Researcher: A phenylalanine sits in a loop at the binding site of our target, a DUF2318 domain-containing protein from Nitrospirota. Facing it is an 85-residue minibinder.

The target sequence is MTLFGCKEKQKFLLATLTNGVLEINEGYIKEKTPLFYAYNDNGKTIKFFIVRVNGKVRSYFDVCNSCKIKNLGYRTYEAGIECRACSITIPYEELETGIGSCYPFHLKGEEKDGKYTISKEEILRLKEYL

The starting binder is NKKALKLFIISLENKLDYWKEKKDKKMAKFFKKLIKILKNSDKYSAKELEKKLSKLLKEVKKEKGVNKDYVDRVMMYVRKFLKQQ

The predicted pose of the binder on its target:
Amino acid sequence: MTLFGCKEKQKFLLATLTNGVLEINEGYIKEKTPLFYAYNDNGKTIKFFIVRVNGKVRSYFDVCNSCKIKNLGYRTYEAGIECRACSITIPYEELETGIGSCYPFHLKGEEKDGKYTISKEEILRLKEYL
Amino acid sequence: NKKALKLFIISLENKLDYWKEKKDKKMAKFFKKLIKILKNSDKYSAKELEKKLSKLLKEVKKEKGVNKDYVDRVMMYVRKFLKQQ
Repeated sequence: MTLFGCKEKQKFLLATLTNGVLEINEGYIKEKTPLFYAYNDNGKTIKFFIVRVNGKVRSYFDVCNSCKIKNLGYRTYEAGIECRACSITIPYEELETGIGSCYPFHLKGEEKDGKYTISKEEILRLKEYL
Repeated sequence: NKKALKLFIISLENKLDYWKEKKDKKMAKFFKKLIKILKNSDKYSAKELEKKLSKLLKEVKKEKGVNKDYVDRVMMYVRKFLKQQ
């Protein structure tokens, strides 16, 4: 059995919105340990992940927009996030500043009062593009 | 194609937002000008576009405190993207 294409499927948590907002206890968001979410918008699944890097919580769409294979997303690998399509690993510290086809698109959220929140509008922002 | 360029510009807008958050006016100015050039790129010949990118790179590298290796890498990737179009 070869292992070239036998990477484990990513498991996703269900994103459940309350009053149009996803709200997550920041205590669940560990340093360099992404949580992957899926939101179902009328039959279309929008996938994203949330990660703490050097204390700051940020989120990204789980789409690696390589030219050949789309919608494979990312997985954790070593000290970063690996694009499943191109097998390039992006160090966590480069997620916000790096530029390239394998870098994820930023999904904006807010840290406040021990919670991380993402609006429905932001989850859907790139729906027609991704 | 149009979709690829639109997504590429969106990725640069995320970087512009990052540098605005860091209150780095020089880097924010660099990305703002870069985005404007790319949004208008359909109006330029390949030679004109390269002149605009080279001029922008020279401008930003004259600023004190700018990470020159970083802006070189950004520009290298922009040029790679454009070559693939």

How do they meet?

Modeller: The structures and binding effects I describe, however believable, are computed rather than measured. On binder helix 1, L7, I10 and S11 gather around that phenylalanine, target F105, while D17 and E21 form salt bridges. On helix 4, Y70, V74 and Y77 line the target loop from T97 to S101.

Researcher: Does changing N to L at binder position 14 weaken binding?

Modeller: Yes, predicted binding is weaker. The asparagine, on helix 1, rests against target H106. Leucine touches target F105 as well, but binder Y77 loses its packing with target S101. Extra hydrophobic contact here apparently brings no net benefit.

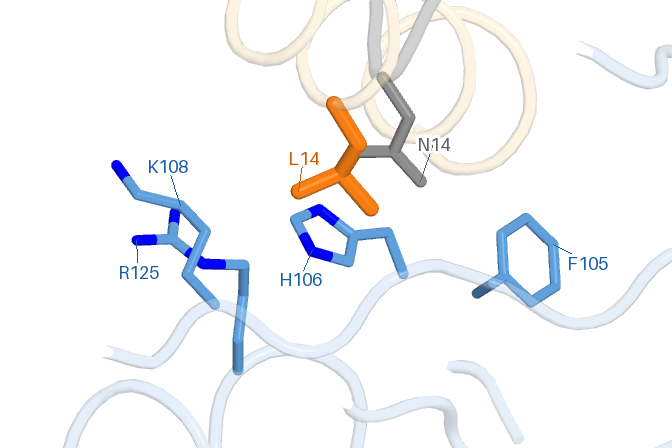
N to L at position 14 near target F105, H106, K108 and R125, with the old side chain gray, the new one orange and target residues blue. Each close-up shows one of several predicted models, with close polar atoms joined by dashes; only those that persist from model to model count as bonds in the text.

Researcher: True or false: with L to I at position 12 and E to M at position 21, the variant binds less well than the starting design.

Modeller: True, it is predicted to bind less well. Either residue at 12 only grazes target I99. E21 forms salt bridges with target K56 and R58, whereas neutral methionine just brushes K56. Losing that charge pairing is a plausible cause, though these helix 1 changes are not tested separately.

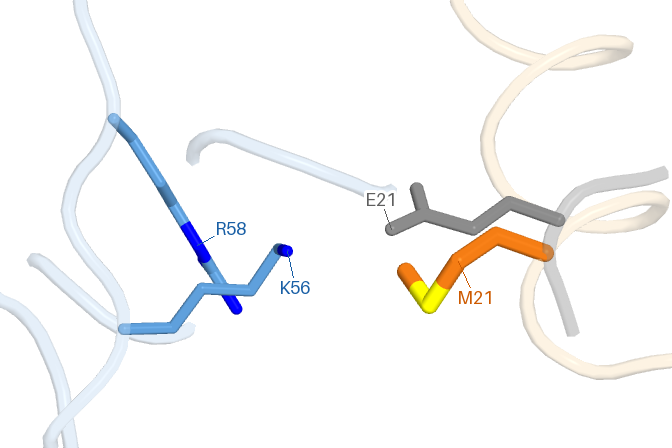
E to M at position 21, with target K56 and R58.

Researcher: Imagine the starting design with only K to T at position 6 and N to V at position 14. How does its affinity compare?

Modeller: Predicted affinity is lower. Originally K6 lies against target Y129 and N14 against target H106. The variant cannot be placed reliably on the target, so contacts cannot explain the result. Both new residues are beta-branched, which might unsettle helix 1.

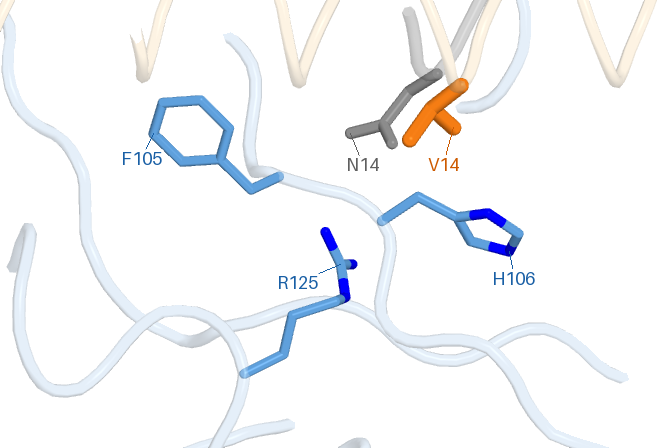
N to V at position 14, with target F105, H106 and R125.

Researcher: Does L to V at position 82 make a weaker binder?

Modeller: No, computed binding is about the same. Neither side chain at this helix 4 position keeps in contact with the target. Binder Y77 again loses its packing with target S101, at no evident cost. The starting design remains the current lead.

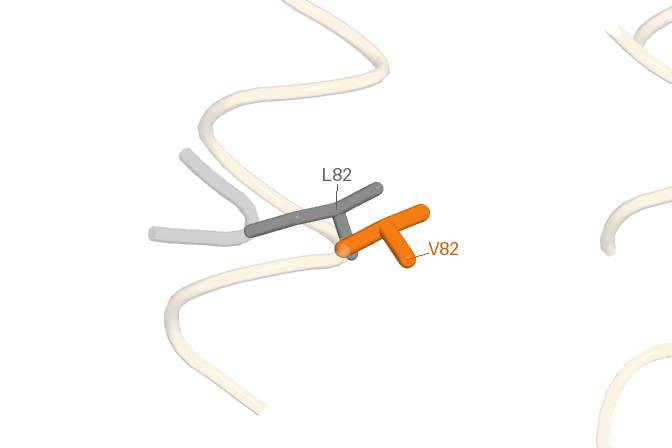
L to V at position 82, with no target residue close enough to draw.

Researcher: True or false: N to D at position 14 leaves the binder weaker than the current lead.

Modeller: False, it is predicted to bind better. Aspartate keeps the packing against target H106 and adds a hydrogen bond to its backbone. That bond probably outweighs a new close approach between two negative charges, binder E21 and target E96. This variant becomes the current lead.

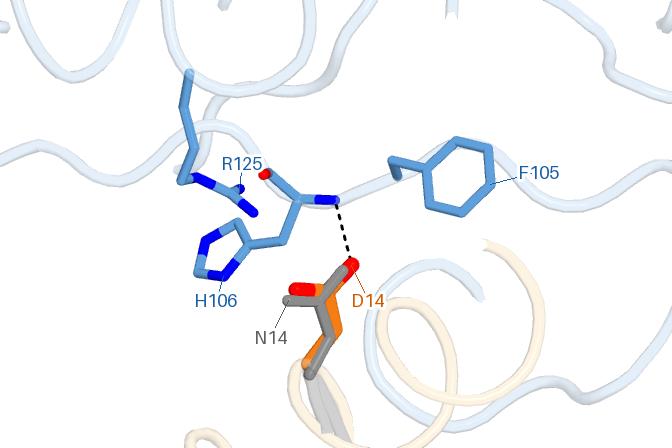
N to D at position 14, with target F105, H106 and R125.

Researcher: Suppose we add S to F at position 11 and L to V at position 82. What happens to affinity?

Modeller: It is predicted to be far higher. Serine, on helix 1, touches only target F105, while phenylalanine reaches N65, I99, Y103 and F105. Binder D14 also gains a salt bridge with target K108, and binder Y77 a hydrogen bond to target N65. Since V82 makes no lasting contact and has little effect alone, the likely explanation is the ring filling a largely hydrophobic pocket. Both changes carry forward.

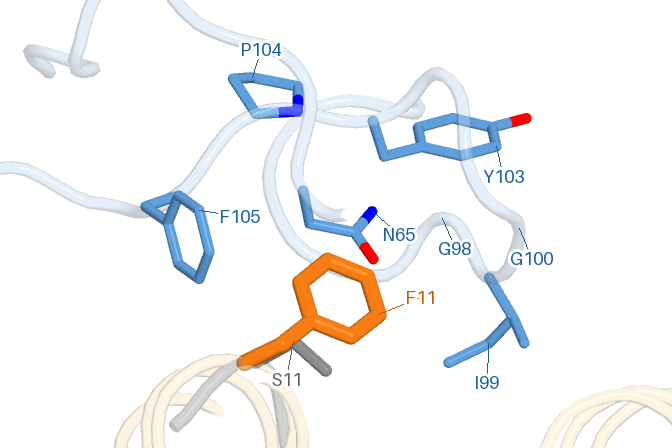
S to F at position 11, with target N65, I99, Y103 and F105.

Researcher: Does D to L at position 14 weaken this binder?

Modeller: Yes, modelled binding is weaker. Leucine lies against target F105, H106 and K108, but cannot reproduce aspartate's hydrogen bond to the H106 backbone or its salt bridges with target K108 and R125. This positively charged patch seems to prefer a polar partner.

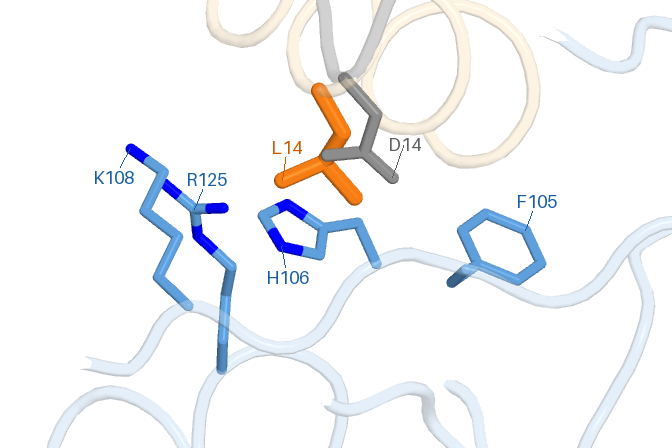
D to L at position 14, with target F105, H106, K108 and R125.

Researcher: True or false: with K to D at position 6 and Y to V at position 77, binding falls below that of the current lead.

Modeller: True, predicted binding falls. Position 6 still touches target Y129. Y77 spans target I99, G100 and S101 and hydrogen-bonds to N65 and the S101 backbone, whereas valine reaches only I99. The shorter reach may explain the loss, although the charge reversal at 6 could contribute.

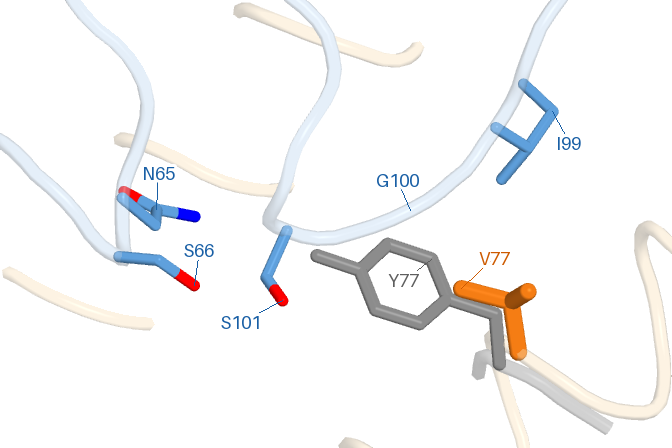
Y to V at position 77, with target N65, I99, G100 and S101.

Researcher: Picture a variant differing from the current lead only by Y to E at position 77. How does it compare?

Modeller: Its expected affinity is lower. Glutamate still touches target I99 and G100, but loses the hydrogen bond to N65 and both the packing and the bond with S101. This isolated change suggests that tyrosine's broad ring and hydroxyl suit the loop better than a flexible, charged chain.

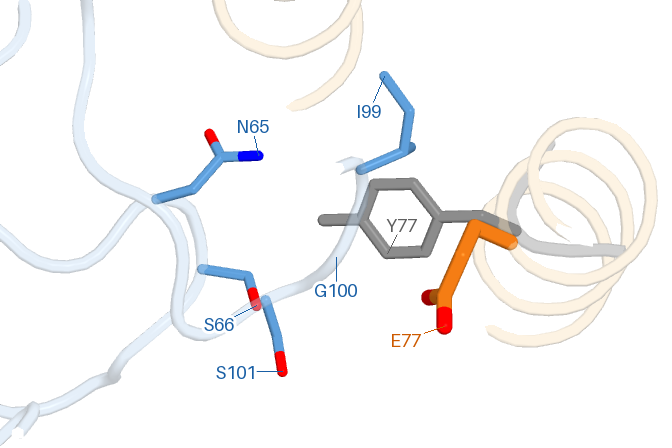
Y to E at position 77, with target N65, I99, G100 and S101.

Researcher: Do K to W at position 6 and F to V at position 11 weaken binding?

Modeller: Yes, and the predicted loss is large. Tryptophan keeps the contact with target Y129 and adds L126. Valine retains target I99 and F105 but no longer reaches N65 or Y103, and binder I10 loses contact with target F105 and Y129. I suspect an underfilled pocket, but the bulky tryptophan may share the blame.

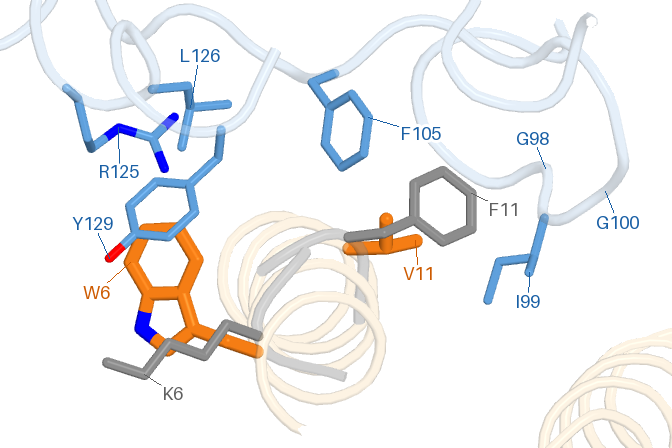
F to V at position 11 and K to W at position 6, with target I99, F105, L126 and Y129.

Researcher: True or false: F to L at position 11 with R to F at position 73 gives weaker binding than the current lead.

Modeller: True, far weaker in the prediction. On helix 4, F73 settles against target I99, which arginine only skims. Leucine at 11, like valine, keeps target I99 and F105 but misses N65 and Y103. Hydrophobicity alone may be insufficient there, though the paired change prevents a firm conclusion.

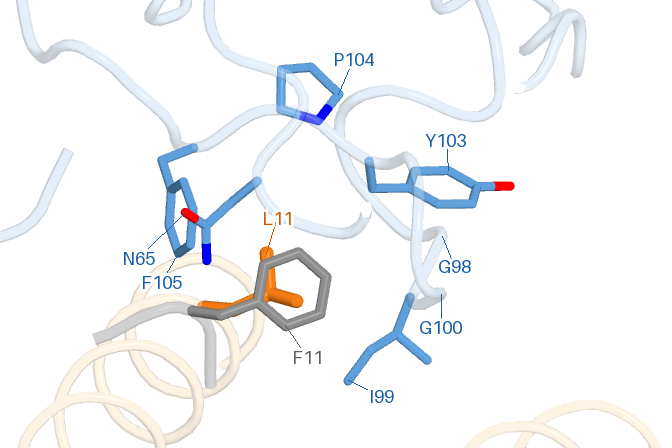
F to L at position 11, with target N65, I99, Y103 and F105.

Researcher: Imagine only L to F at position 7. Where does affinity stand?

Modeller: Computed affinity is roughly unchanged. This helix 1 position keeps target F105 and Y129 and trades L130 for N65, while binder F11 loses its own contact with N65. The ring seems merely to redistribute contacts, and the current lead keeps leucine.

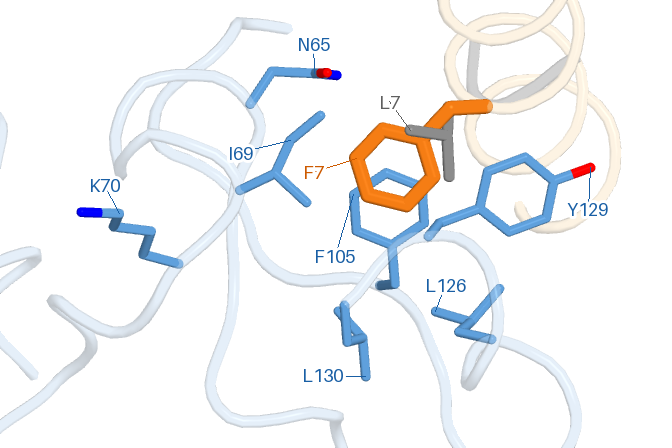
L to F at position 7, with target N65, F105, Y129 and L130.

Researcher: Do L to M at position 7 and Y to S at position 77 make a weaker binder?

Modeller: Yes, predicted binding is much weaker. Methionine holds target F105 and Y129 but loses L130. Serine touches only target I99, giving up tyrosine's hydrogen bonds and its packing with G100 and S101. That fits the other replacements at 77, though either change could add to the drop.

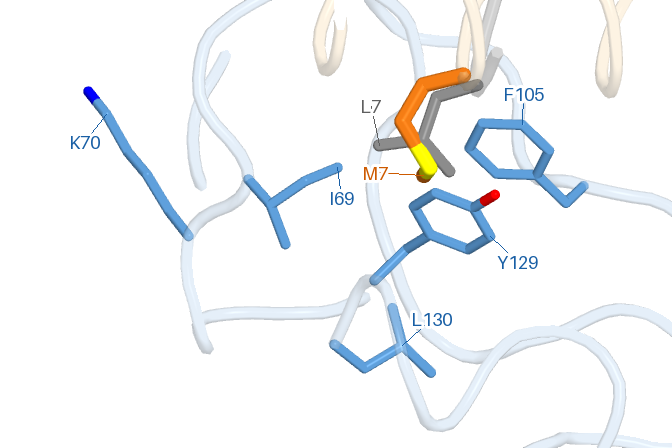
L to M at position 7, with target F105, Y129 and L130.

Researcher: True or false: with K to M at position 3 and F to Y at position 11, the variant no longer matches the current lead.

Modeller: True, it is modelled to bind far less well. Methionine, on helix 1, stays against target Y129 but loses lysine's hydrogen bond to its backbone. Tyrosine keeps target I99 and F105 and bonds to the backbone of G98 and G100, yet loses N65 and Y103. Accommodating the hydroxyl may shift the ring unfavorably, but its effect is not isolated.

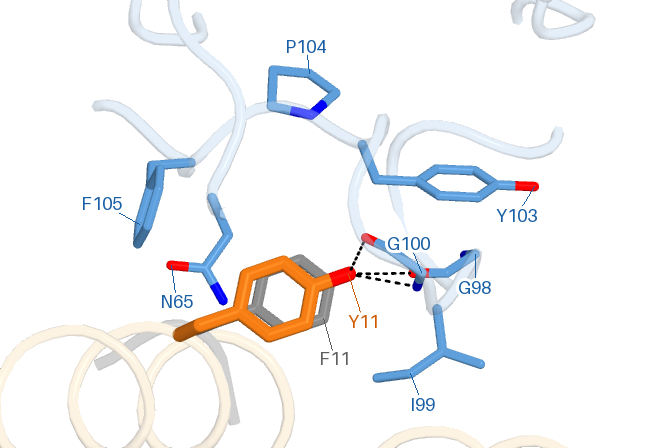
F to Y at position 11, with target N65, G98, G100, Y103 and F105.

Researcher: Suppose the only change is Y to L at position 70. How does affinity compare?

Modeller: It is predicted to be lower. Tyrosine, on helix 4, hydrogen-bonds to the backbone of target T97 and rests against T97 and I99. Leucine has no hydroxyl and hardly reaches either residue, which probably loosens the hold on this loop.

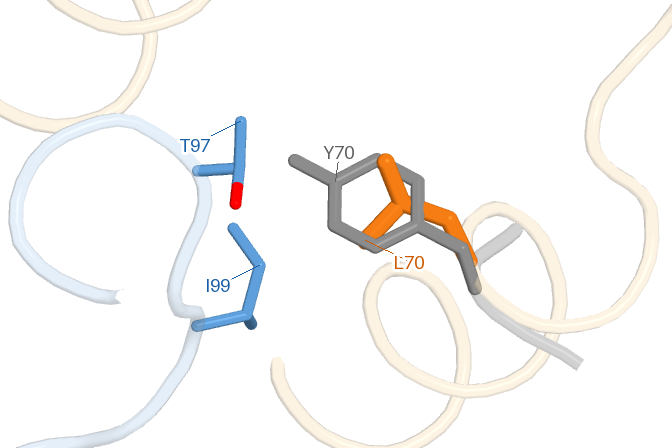
Y to L at position 70, with target T97 and I99.

Researcher: Does K to Y at position 15 weaken binding?

Modeller: No, predicted binding is stronger. Lysine, on helix 1, bonds to the backbone of target E96 and G98 and touches T97 and I99. Tyrosine gives up the E96 bond, keeps the rest, and extends its packing to G98 and H106. Target E96 gains a hydrogen bond from binder Y18 and a salt bridge with binder K22. These gains appear to outweigh binder K3 and L7 losing target Y129 and L130, respectively. This becomes the current lead.

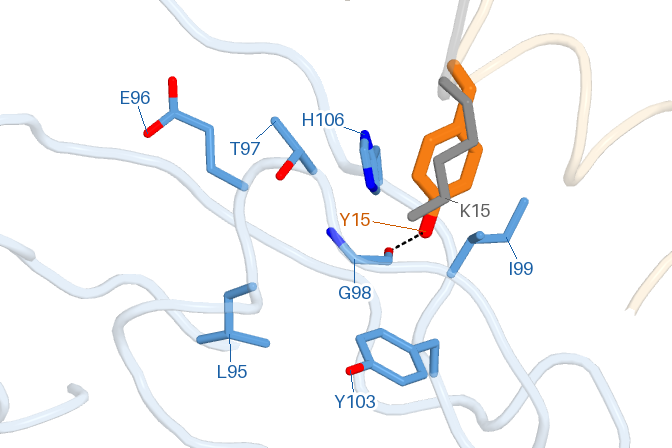
K to Y at position 15, with target E96, T97, G98, I99 and H106.

Researcher: True or false: D to E at position 14 with K to Q at position 22 leaves the binder weaker than the current lead.

Modeller: True, it is expected to be far weaker. Glutamate preserves aspartate's contacts with target H106 and R125 and adds F105, while binder I10 loses F105. Glutamine, further along helix 1, loses lysine's salt bridge with target E96, but also its repulsive approach to target R58. Crowding by the longer acid or the missing bridge could matter, though neither clearly explains so large a drop.

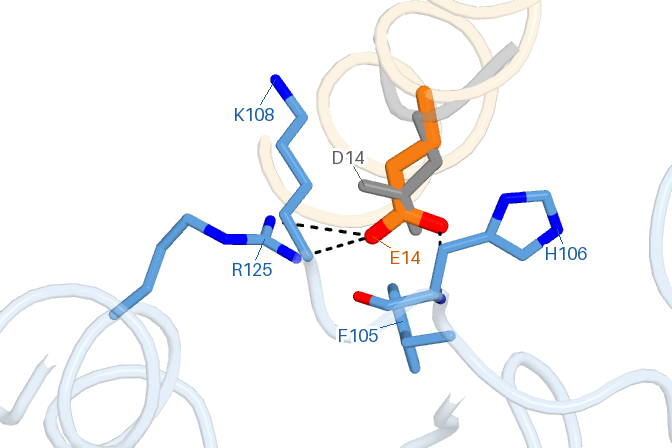
D to E at position 14, with target F105, H106, K108 and R125.

Researcher: Which design comes out best overall?

Modeller: The one carrying S to F at position 11, N to D at position 14, K to Y at position 15 and the apparently neutral L to V at position 82. It is predicted to bind far better than the start, with a confidently modelled interface.

Its sequence is NKKALKLFIIFLEDYLDYWKEKKDKKMAKFFKKLIKILKNSDKYSAKELEKKLSKLLKEVKKEKGVNKDYVDRVMMYVRKFVKQQ

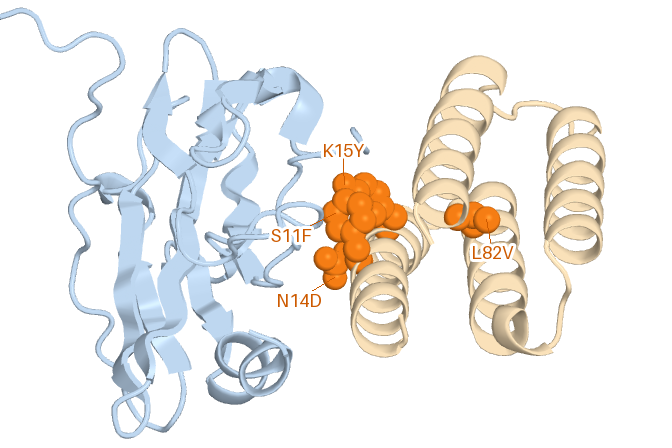
The whole final complex, with the target pale blue, the binder pale orange and side chains that differ from the start as orange spheres.

Researcher: What does this target want from a binder?

Modeller: The predictions favor a hydrophobic center around target F105 and I99. Phenylalanine at binder position 11 supplies it, supported by I10 and either leucine or phenylalanine at 7. They also favor tyrosines at 15, 70 and 77, which combine packing along the target's T97 to S101 loop with hydrogen bonds. Beside that center, aspartate at 14 suits the target's H106 backbone and nearby positive charges, while binder D17, E21 and K22 pair with opposite charges on the target.

They argue against leucine at 14 and against trading away the tyrosines at 70 and 77. With less certainty, because those changes come in pairs, they also discourage valine, leucine or tyrosine at 11, valine or the longer glutamate at 14, and removing the charges at 21 and 22.